A patch of leucines, isoleucines and a tyrosine, bordered by arginine and lysine, poses a double problem: a binder must cover nonpolar surface while satisfying the charges and backbone groups beside it. Here that patch lay on the strands and a loop of a T9SS type A sorting domain-containing protein from a Chlorobiota bacterium. All structures and binding outcomes were computed, not measured.

Target: MKQALRILMWLGATVALWASWSSPPQTGSSPPILQPSLQQSDRRTIADSLPRENRIHSIRESNGEYLLVIELATDQMRLDIGVYNLLGKRVATVYQGRAAAGVREYPIPTAGLPNGIYICVVQGNGFRLAQKFALSR

Starting minibinder: SDEDEEEFNVDFFAEVSESMSEEDRKKLYDILQDVASSSDDPELEKIASRRAFKRLVNELGMSEKAAKRRINGLKNL

Predicted complex (target, then binder):
């Protein structure tokens, strides 16, 4: 048993923080907050003064290239991001290793993959996120 | 952590798929692609899901429980 709780937390938590984060307002441990507009210069300049949520922001396509944009609430010692086909077979590794908190972007390697629907799975300490995307070229 | 209320679980799906012949895996893949690519129109998704369910049970011999679990996992993505 473990997944009934995860389903409920996943739906509630991600929706609330998503709406909050996509607007300029910042949330979190508040006292030493930097200007939120500084995020346009560099994600590295945002300290841990704002609470964050683990979430997938988007998978963007441009000229046949796919870019995963995620947010990490905390530093990860063993972040694992993979692409799976609908049979559950891992067909590509996007990233494995350490990752700092904040917004991260990763190119999704799609070379050699046939067109179709795939699933990008982001797994870290205490969380797993998944999003399907269509590969079309 | 694991049965009917589960979100998509790539490890479980891979384990089941690896027990199949290559021909059956190709058929399974085509069926799942049809469901996963169906419209965001709820009525069309329902029709595609029912069609995929019948194919999983009748053409691949899946139990009704396993077929429903597989389709519901895709719909939650």
């Amino acid at each position: 048993m473990k997944q009934a709780l995860r389903i409920l937390m996943w739906l509630g938590a991600t929706v609330a923080l998503w709406a909050s984060w996509s607007s300029p307002p910042q949330t979190g441990s508040s006292p030493p907050i930097l200007q939120p507009s500084l995020q346009q210069s560099d994600r590295r300049t945002i300290a841990d003064s704002l609470p964050r949520e683990n979430r997938i922001h988007s998978i963007r396509e441009s000229n046949g290239e796919y870019l995963l944009v995620i947010e990490l609430a905390t530093d990860q010692m063993r972040l694992d991001i993979g692409v799976y086909n609908l049979l559950g077979k891992r067909v590509a590794t996007v990233y494995q290793g350490r990752a700092a908190a904040g917004v991260r972007e990763y190119p999704i390697p799609t070379a050699g993959l046939p067109n179709g629907i795939y699933i990008c799975v982001v797994q870290g300490n205490g969380f797993r996120l998944a999003q399907k995307f269509a590969l079309s070229r | 952590s694991d049965e009917d209320e589960e979100e998509f679980n790539v490890d479980f799906f891979a384990e089941v798929s690896e027990s199949m012949s290559e021909e059956d895996r190709k058929k399974l893949y085509d069926i799942l692609q049809d469901v996963a690519s169906s419209s965001d129109d709820p009525e069309l998704e329902k029709i595609a899901s029912r069609r995929a369910f019948k194919r999983l049970v009748n053409e691949l011999g899946m139990s009704e429980k396993a077929a429903k679990r597989r389709i519901n996992g895709l719909k939650n993505l």

Every substitution was in the binder, and each mutant was compared with the parent sequence, the best design up to that point.

## Mutant 1

Serine 1 went to glutamine, valine 10 to leucine and leucine 32 to arginine. Ser1 had no stable contact, Val10 rested on target Tyr84, and Leu32 on target Leu86. Computed against the parent sequence, the change was strongly negative for binding. No reliable pose emerged; a charge beside nonpolar Leu86 may have contributed.

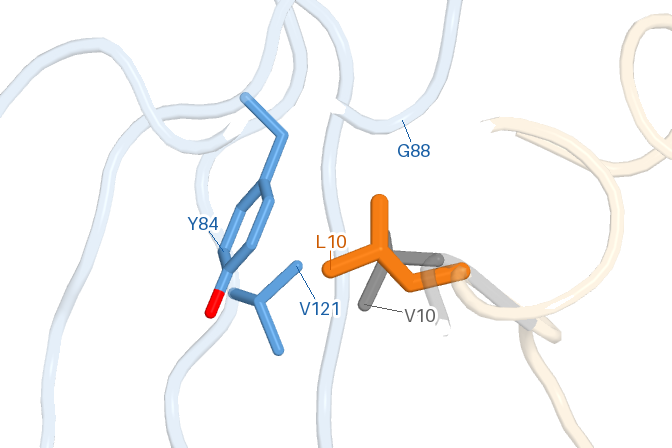
Valine 10 to leucine, overlaid on the parent pose near target Tyr84, Gly88 and Val121, with the old side chain gray, the new orange and target residues blue. Throughout, dashed lines are the polar contacts of just the one model drawn; the description keeps to bonds found in a majority of the models.

## Mutant 2

Phenylalanine 8 became tyrosine, while asparagine 9 and valine 10 became isoleucine. The originals covered target Ile119, grazed Arg128 and met Tyr84, respectively. This mutant ranked far lower for predicted binding. The pose moved, and positions 8 and 10 lost their contacts, perhaps because a hydroxyl and an extra carbon fitted poorly there.

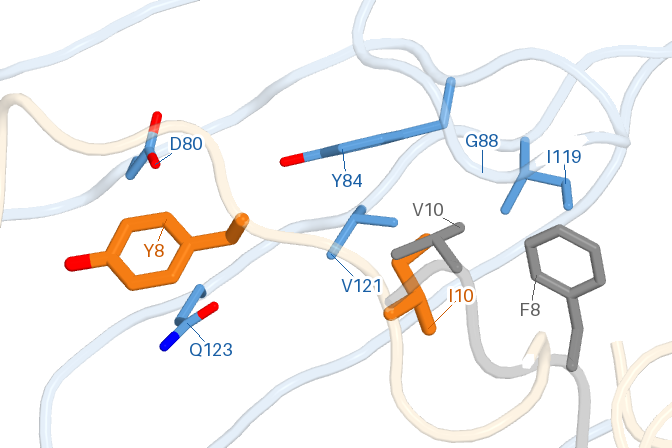
Valine 10 to isoleucine and phenylalanine 8 to tyrosine, with target Tyr84, Ile119 and Val121.

## Mutant 3

Glutamate 5, without a lasting partner, went to tyrosine, and valine 10, on target Tyr84, to arginine. Predicted binding worsened greatly. Tyr5 reached target Arg128, but Arg10 found no hold, and binder Ser17 lost its hydrogen bond to the target's Leu87 backbone. A long, charged chain probably replaced compact packing badly.

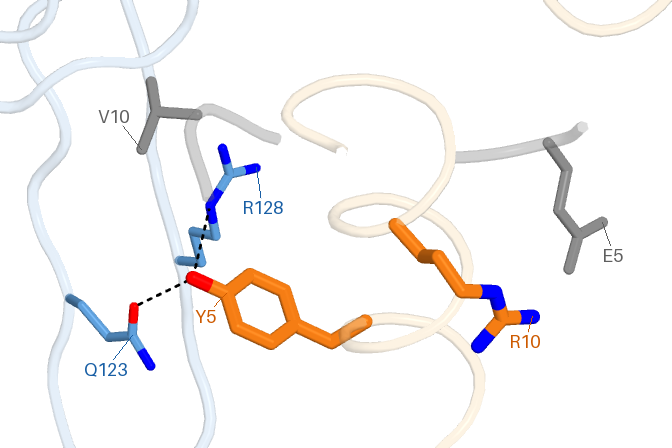
Glutamate 5 to tyrosine and valine 10 to arginine, with target Gln123 and Arg128.

## Mutant 4

Phenylalanine 13 and serine 17 both became leucine. Phe13 had brushed target Leu87 and Gly88, and Ser17 had hydrogen-bonded to the Leu87 backbone. Modelled engagement faded sharply, leaving no trustworthy pose. Leucine cannot replace a hydroxyl's hydrogen bond, a plausible cause.

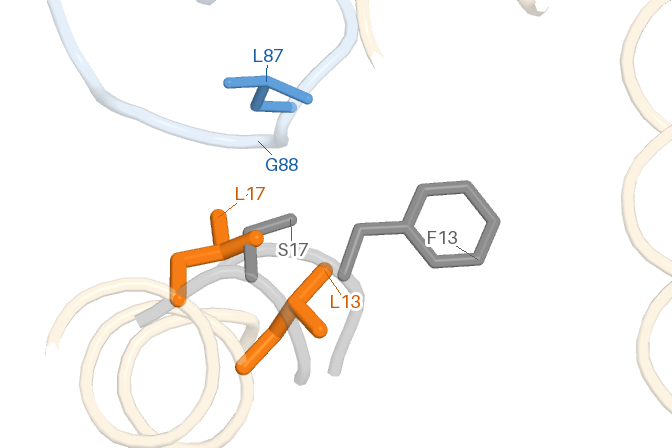
Phenylalanine 13 and serine 17 to leucine, overlaid on the parent pose beside target Leu87 and Gly88.

## Mutant 5

Phenylalanine 8 went to tyrosine, valine 10 to alanine and leucine 77 to serine. Phe8 had touched target Ile119, Val10 had touched Tyr84, and Leu77 spanned Ile119, Ala130 and Lys132. The computed effect on binding was heavily negative. The pose was uncertain, possibly because three nonpolar anchors became smaller or more polar together.

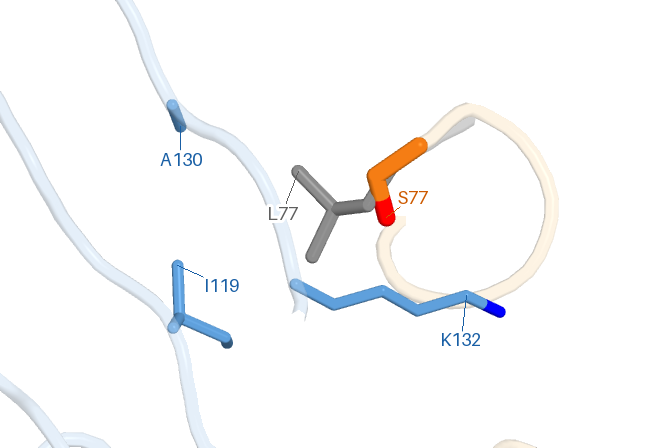
Leucine 77 to serine, overlaid on the parent pose near target Ile119, Ala130 and Lys132.

## Mutant 6

Glutamate 5, free of the target, became serine, and arginine 25, skimming target Leu87, became leucine. Against the parent sequence, predicted binding ranked lower. Leu25 did pack against Leu87 and Ser5 stayed free, so the contacts did not explain the loss.

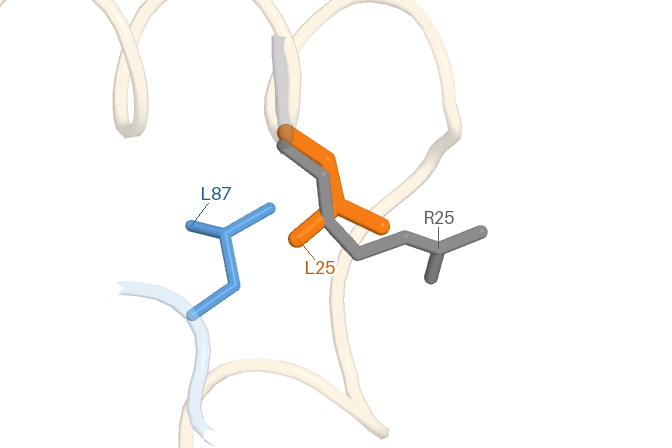
Arginine 25 to leucine, with target Leu87.

## Mutant 7

Serine 1, unengaged, went to threonine, and leucine 77, on target Ile119, Ala130 and Lys132, to glutamine. Predicted binding deteriorated badly. Gln77 kept the latter two contacts but lost Ile119 as the binder shifted. With Thr1 still unengaged, a polar amide facing isoleucine was the likelier cause.

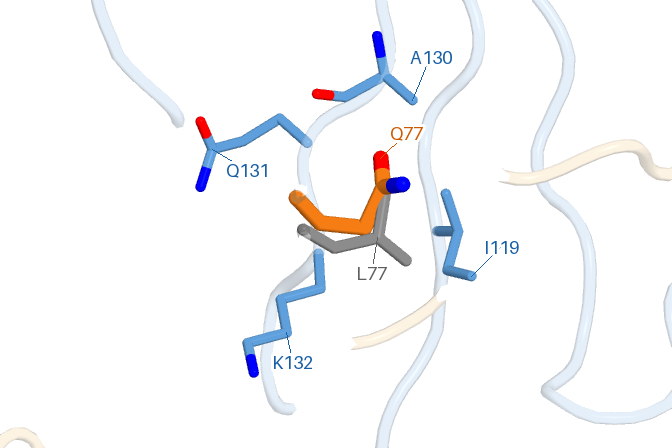
Leucine 77 to glutamine, with target Ile119, Ala130 and Lys132.

## Mutant 8

Valine 10, on target Tyr84, became proline, and glutamine 33 became threonine. Gln33 had touched target Leu86, Gly116 and Ile117 and hydrogen-bonded to the Ile117 backbone. Modelled engagement intensified, and this mutant became the parent sequence.

Pro10 kept Tyr84, while Thr33 only grazed the target. In the shifted pose, binder Phe8 gained target Tyr84 and Val121, and binder Tyr29 gained Leu86. This wider aromatic packing may have outweighed the lost bond, though neither substitution was tested alone.

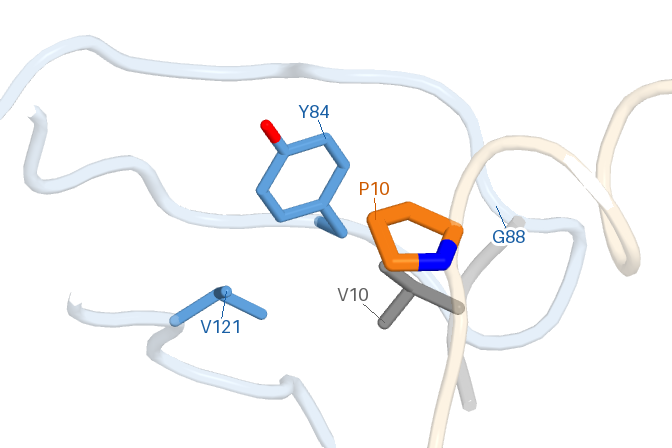
Valine 10 to proline, with target Tyr84, Gly88 and Val121.

## Mutant 9

Alanine 36 went to glutamate and aspartate 40 to alanine. Ala36 had lain on target Leu86 and Ile117, its backbone bonded to Lys132; Asp40 had brushed target Met1. Computed binding fell steeply. Glu36 formed a salt bridge with Lys132, while Ala40 made no contact. Placing a carboxylate against nonpolar side chains may have cost more than the bridge returned.

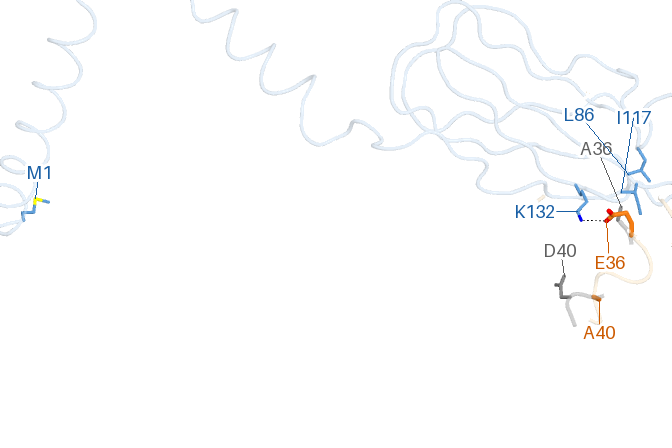
Alanine 36 to glutamate and aspartate 40 to alanine, with target Met1, Leu86, Ile117 and Lys132.

## Mutant 10

Aspartate 40 became alanine, asparagine 76 glutamate and leucine 77 aspartate. Asp40 had grazed target Met1, Asn76 was free, and Leu77 covered target Ile119, Ala130 and Lys132. The mutant ranked far below its parent in predicted binding. The pose moved and none of the new residues held the target, again suggesting that position 77 needed a hydrophobic side chain.

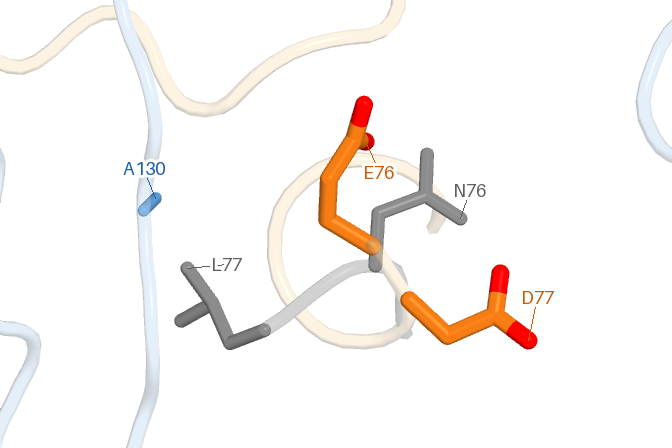
Leucine 77 to aspartate and asparagine 76 to glutamate, with target Ala130.

## Mutant 11

Proline 10 went to arginine, leucine 28 to isoleucine and lysine 75 to leucine. Pro10 had met target Tyr84, Leu28 had met Leu87, and Lys75 had no partner. Predicted binding worsened markedly. Ile28 retained Leu87 and Leu75 stayed free, but Arg10 disengaged, and binder Phe8 lost target Tyr84, Ile119 and Val121. Arginine probably unseated this region.

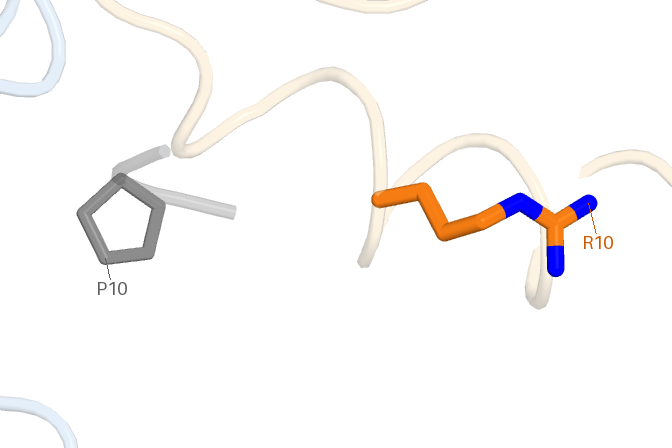
Proline 10 to arginine, with no target residue near enough to draw.

## Mutant 12

Proline 10, on target Tyr84, returned to valine, and tyrosine 29, across target Leu86 and Leu87, became lysine. Modelled engagement dropped sharply. Val10 still met Tyr84, but Lys29 reached only Leu87, and binder Phe8 lost Tyr84 and Val121. Reduced aromatic coverage was a likely reason.

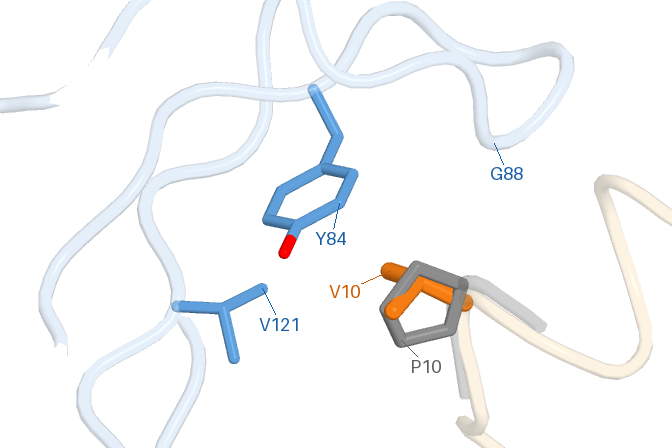
Proline 10 to valine, with target Tyr84, Gly88 and Val121.

## Mutant 13

Glutamate 7, grazing target Arg128, went to isoleucine, and leucine 74, grazing target Leu86 and Ile119, to tryptophan. The computed result was strongly unfavorable for binding. Trp74 packed against both its neighbors, and Ile7 still brushed Arg128. Crowding by the indole, or losing an acid near arginine, could have been responsible.

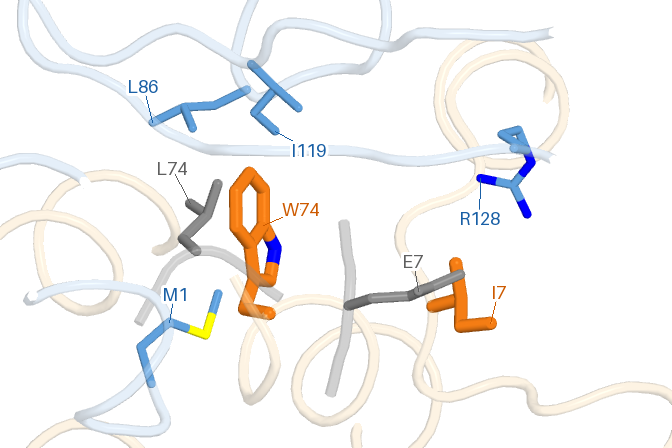
Leucine 74 to tryptophan and glutamate 7 to isoleucine, with target Leu86, Ile119 and Arg128.

## Mutant 14

Glutamate 6 became threonine, proline 10 leucine and phenylalanine 13 valine. Glu6 was free, Pro10 sat on target Tyr84, and Phe13 skimmed target Leu86 through Gly88. Predicted binding ranked below the parent's. Leu10 kept Tyr84, but the pose shifted and Val13 brushed only Leu87. Losing either ring may have loosened the fit.

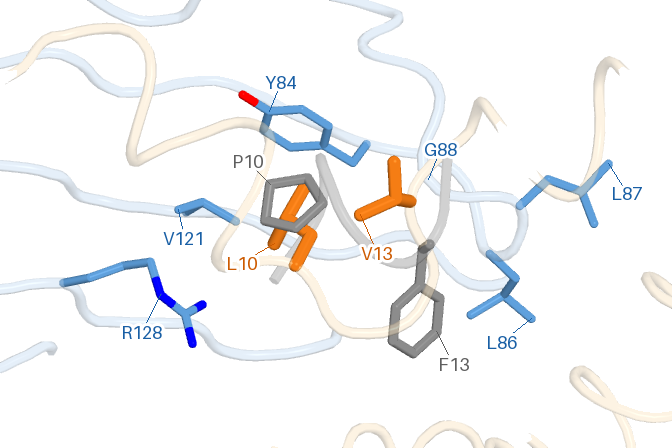
Proline 10 to leucine and phenylalanine 13 to valine, with target Tyr84, Leu86, Leu87 and Gly88.

## Mutant 15

Leucine 28, against target Leu87, went to histidine, and the unengaged lysine 75 to valine. Predicted binding worsened. His28 still met Leu87, so contacts alone gave no explanation, although imidazole is a more polar partner for leucine.

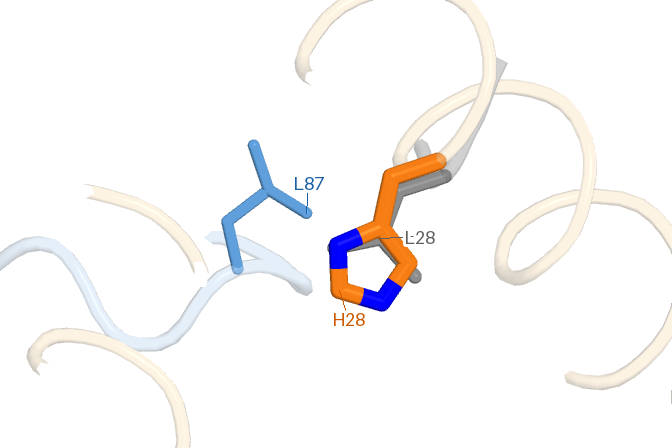
Leucine 28 to histidine, with target Leu87.

## Mutant 16

Aspartate 2 became glutamate, leucine 32 asparagine and serine 37 alanine. Asp2 was free, Leu32 lay on target Leu86, and Ser37 grazed target Ile117. Modelled engagement strengthened, making this the parent sequence.

Asn32 hydrogen-bonded to the Leu86 backbone, and binder Ser39 gained a bond to target Lys132; Glu2 and Ala37 added no contacts. A short amide may have satisfied the backbone as leucine could not, though its contribution was not isolated. Binder Phe8 lost target Tyr84, so that contact appeared dispensable.

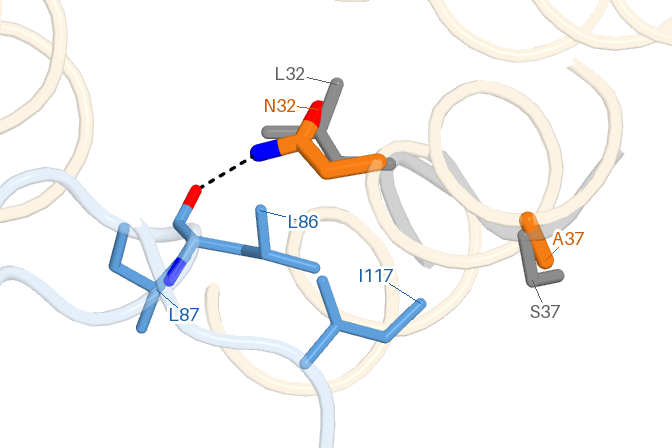
Leucine 32 to asparagine and serine 37 to alanine, with target Leu86, Leu87 and Ile117.

## Mutant 17

Glutamate 6 went to methionine, aspartate 30 to alanine and asparagine 58 to glutamine; none had held the target. Computed binding was essentially flat, and the parent was kept. The new residues also stayed clear, which probably explained the tolerance. A shifted pose paired binder Asp40 with target Lys132, without evident benefit.

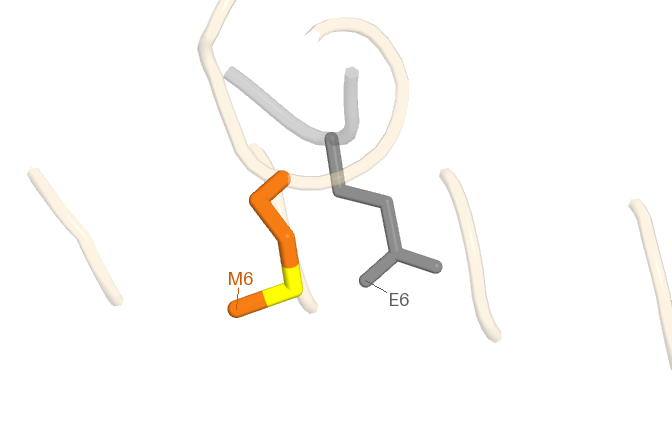
Glutamate 6 to methionine, with no target residue near enough to draw.

## What the target wanted

Mutant 16 was best overall, with a confidently modelled interface and far better predicted binding than the start. It carried Glu2, Pro10, Asn32, Thr33 and Ala37.

Final sequence: SEEDEEEFNPDFFAEVSESMSEEDRKKLYDINTDVAASSDDPELEKIASRRAFKRLVNELGMSEKAAKRRINGLKNL

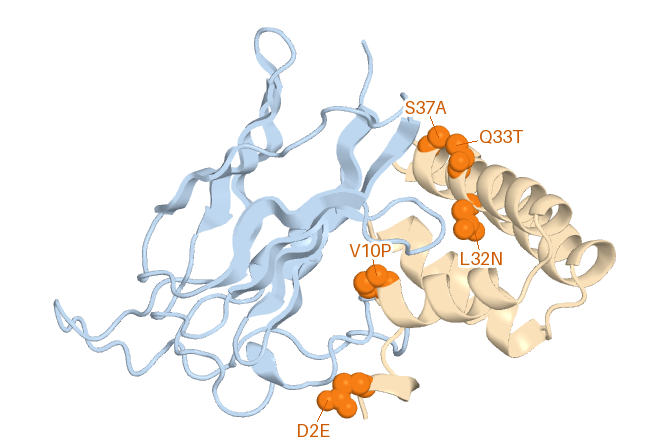
The final complex, target pale blue and binder pale orange, with side chains changed from the start as orange spheres.

The predictions favored nonpolar cover from binder Phe8 on target Ile119 and Val121, a compact Pro10 on Tyr84, Leu28 and Tyr29 around Leu87, a small Ala36 on Leu86 and Ile117, and Leu77 across Ile119, Ala130 and Lys132.

The favored polar contacts were specific. Binder Ser17 and the Ala14 backbone bonded to the target's Leu87 backbone, and Asn32 to that of Leu86. At the rim, binder Glu7 paired with target Arg128, and Ser39 with Lys132.

Although substitutions were always tested in groups, the predictions argued against charges at binder positions 10, 29, 32 and 36, polar residues at 77, and losing the hydroxyl at 17. Added packing or a new salt bridge did not by itself ensure better predicted binding.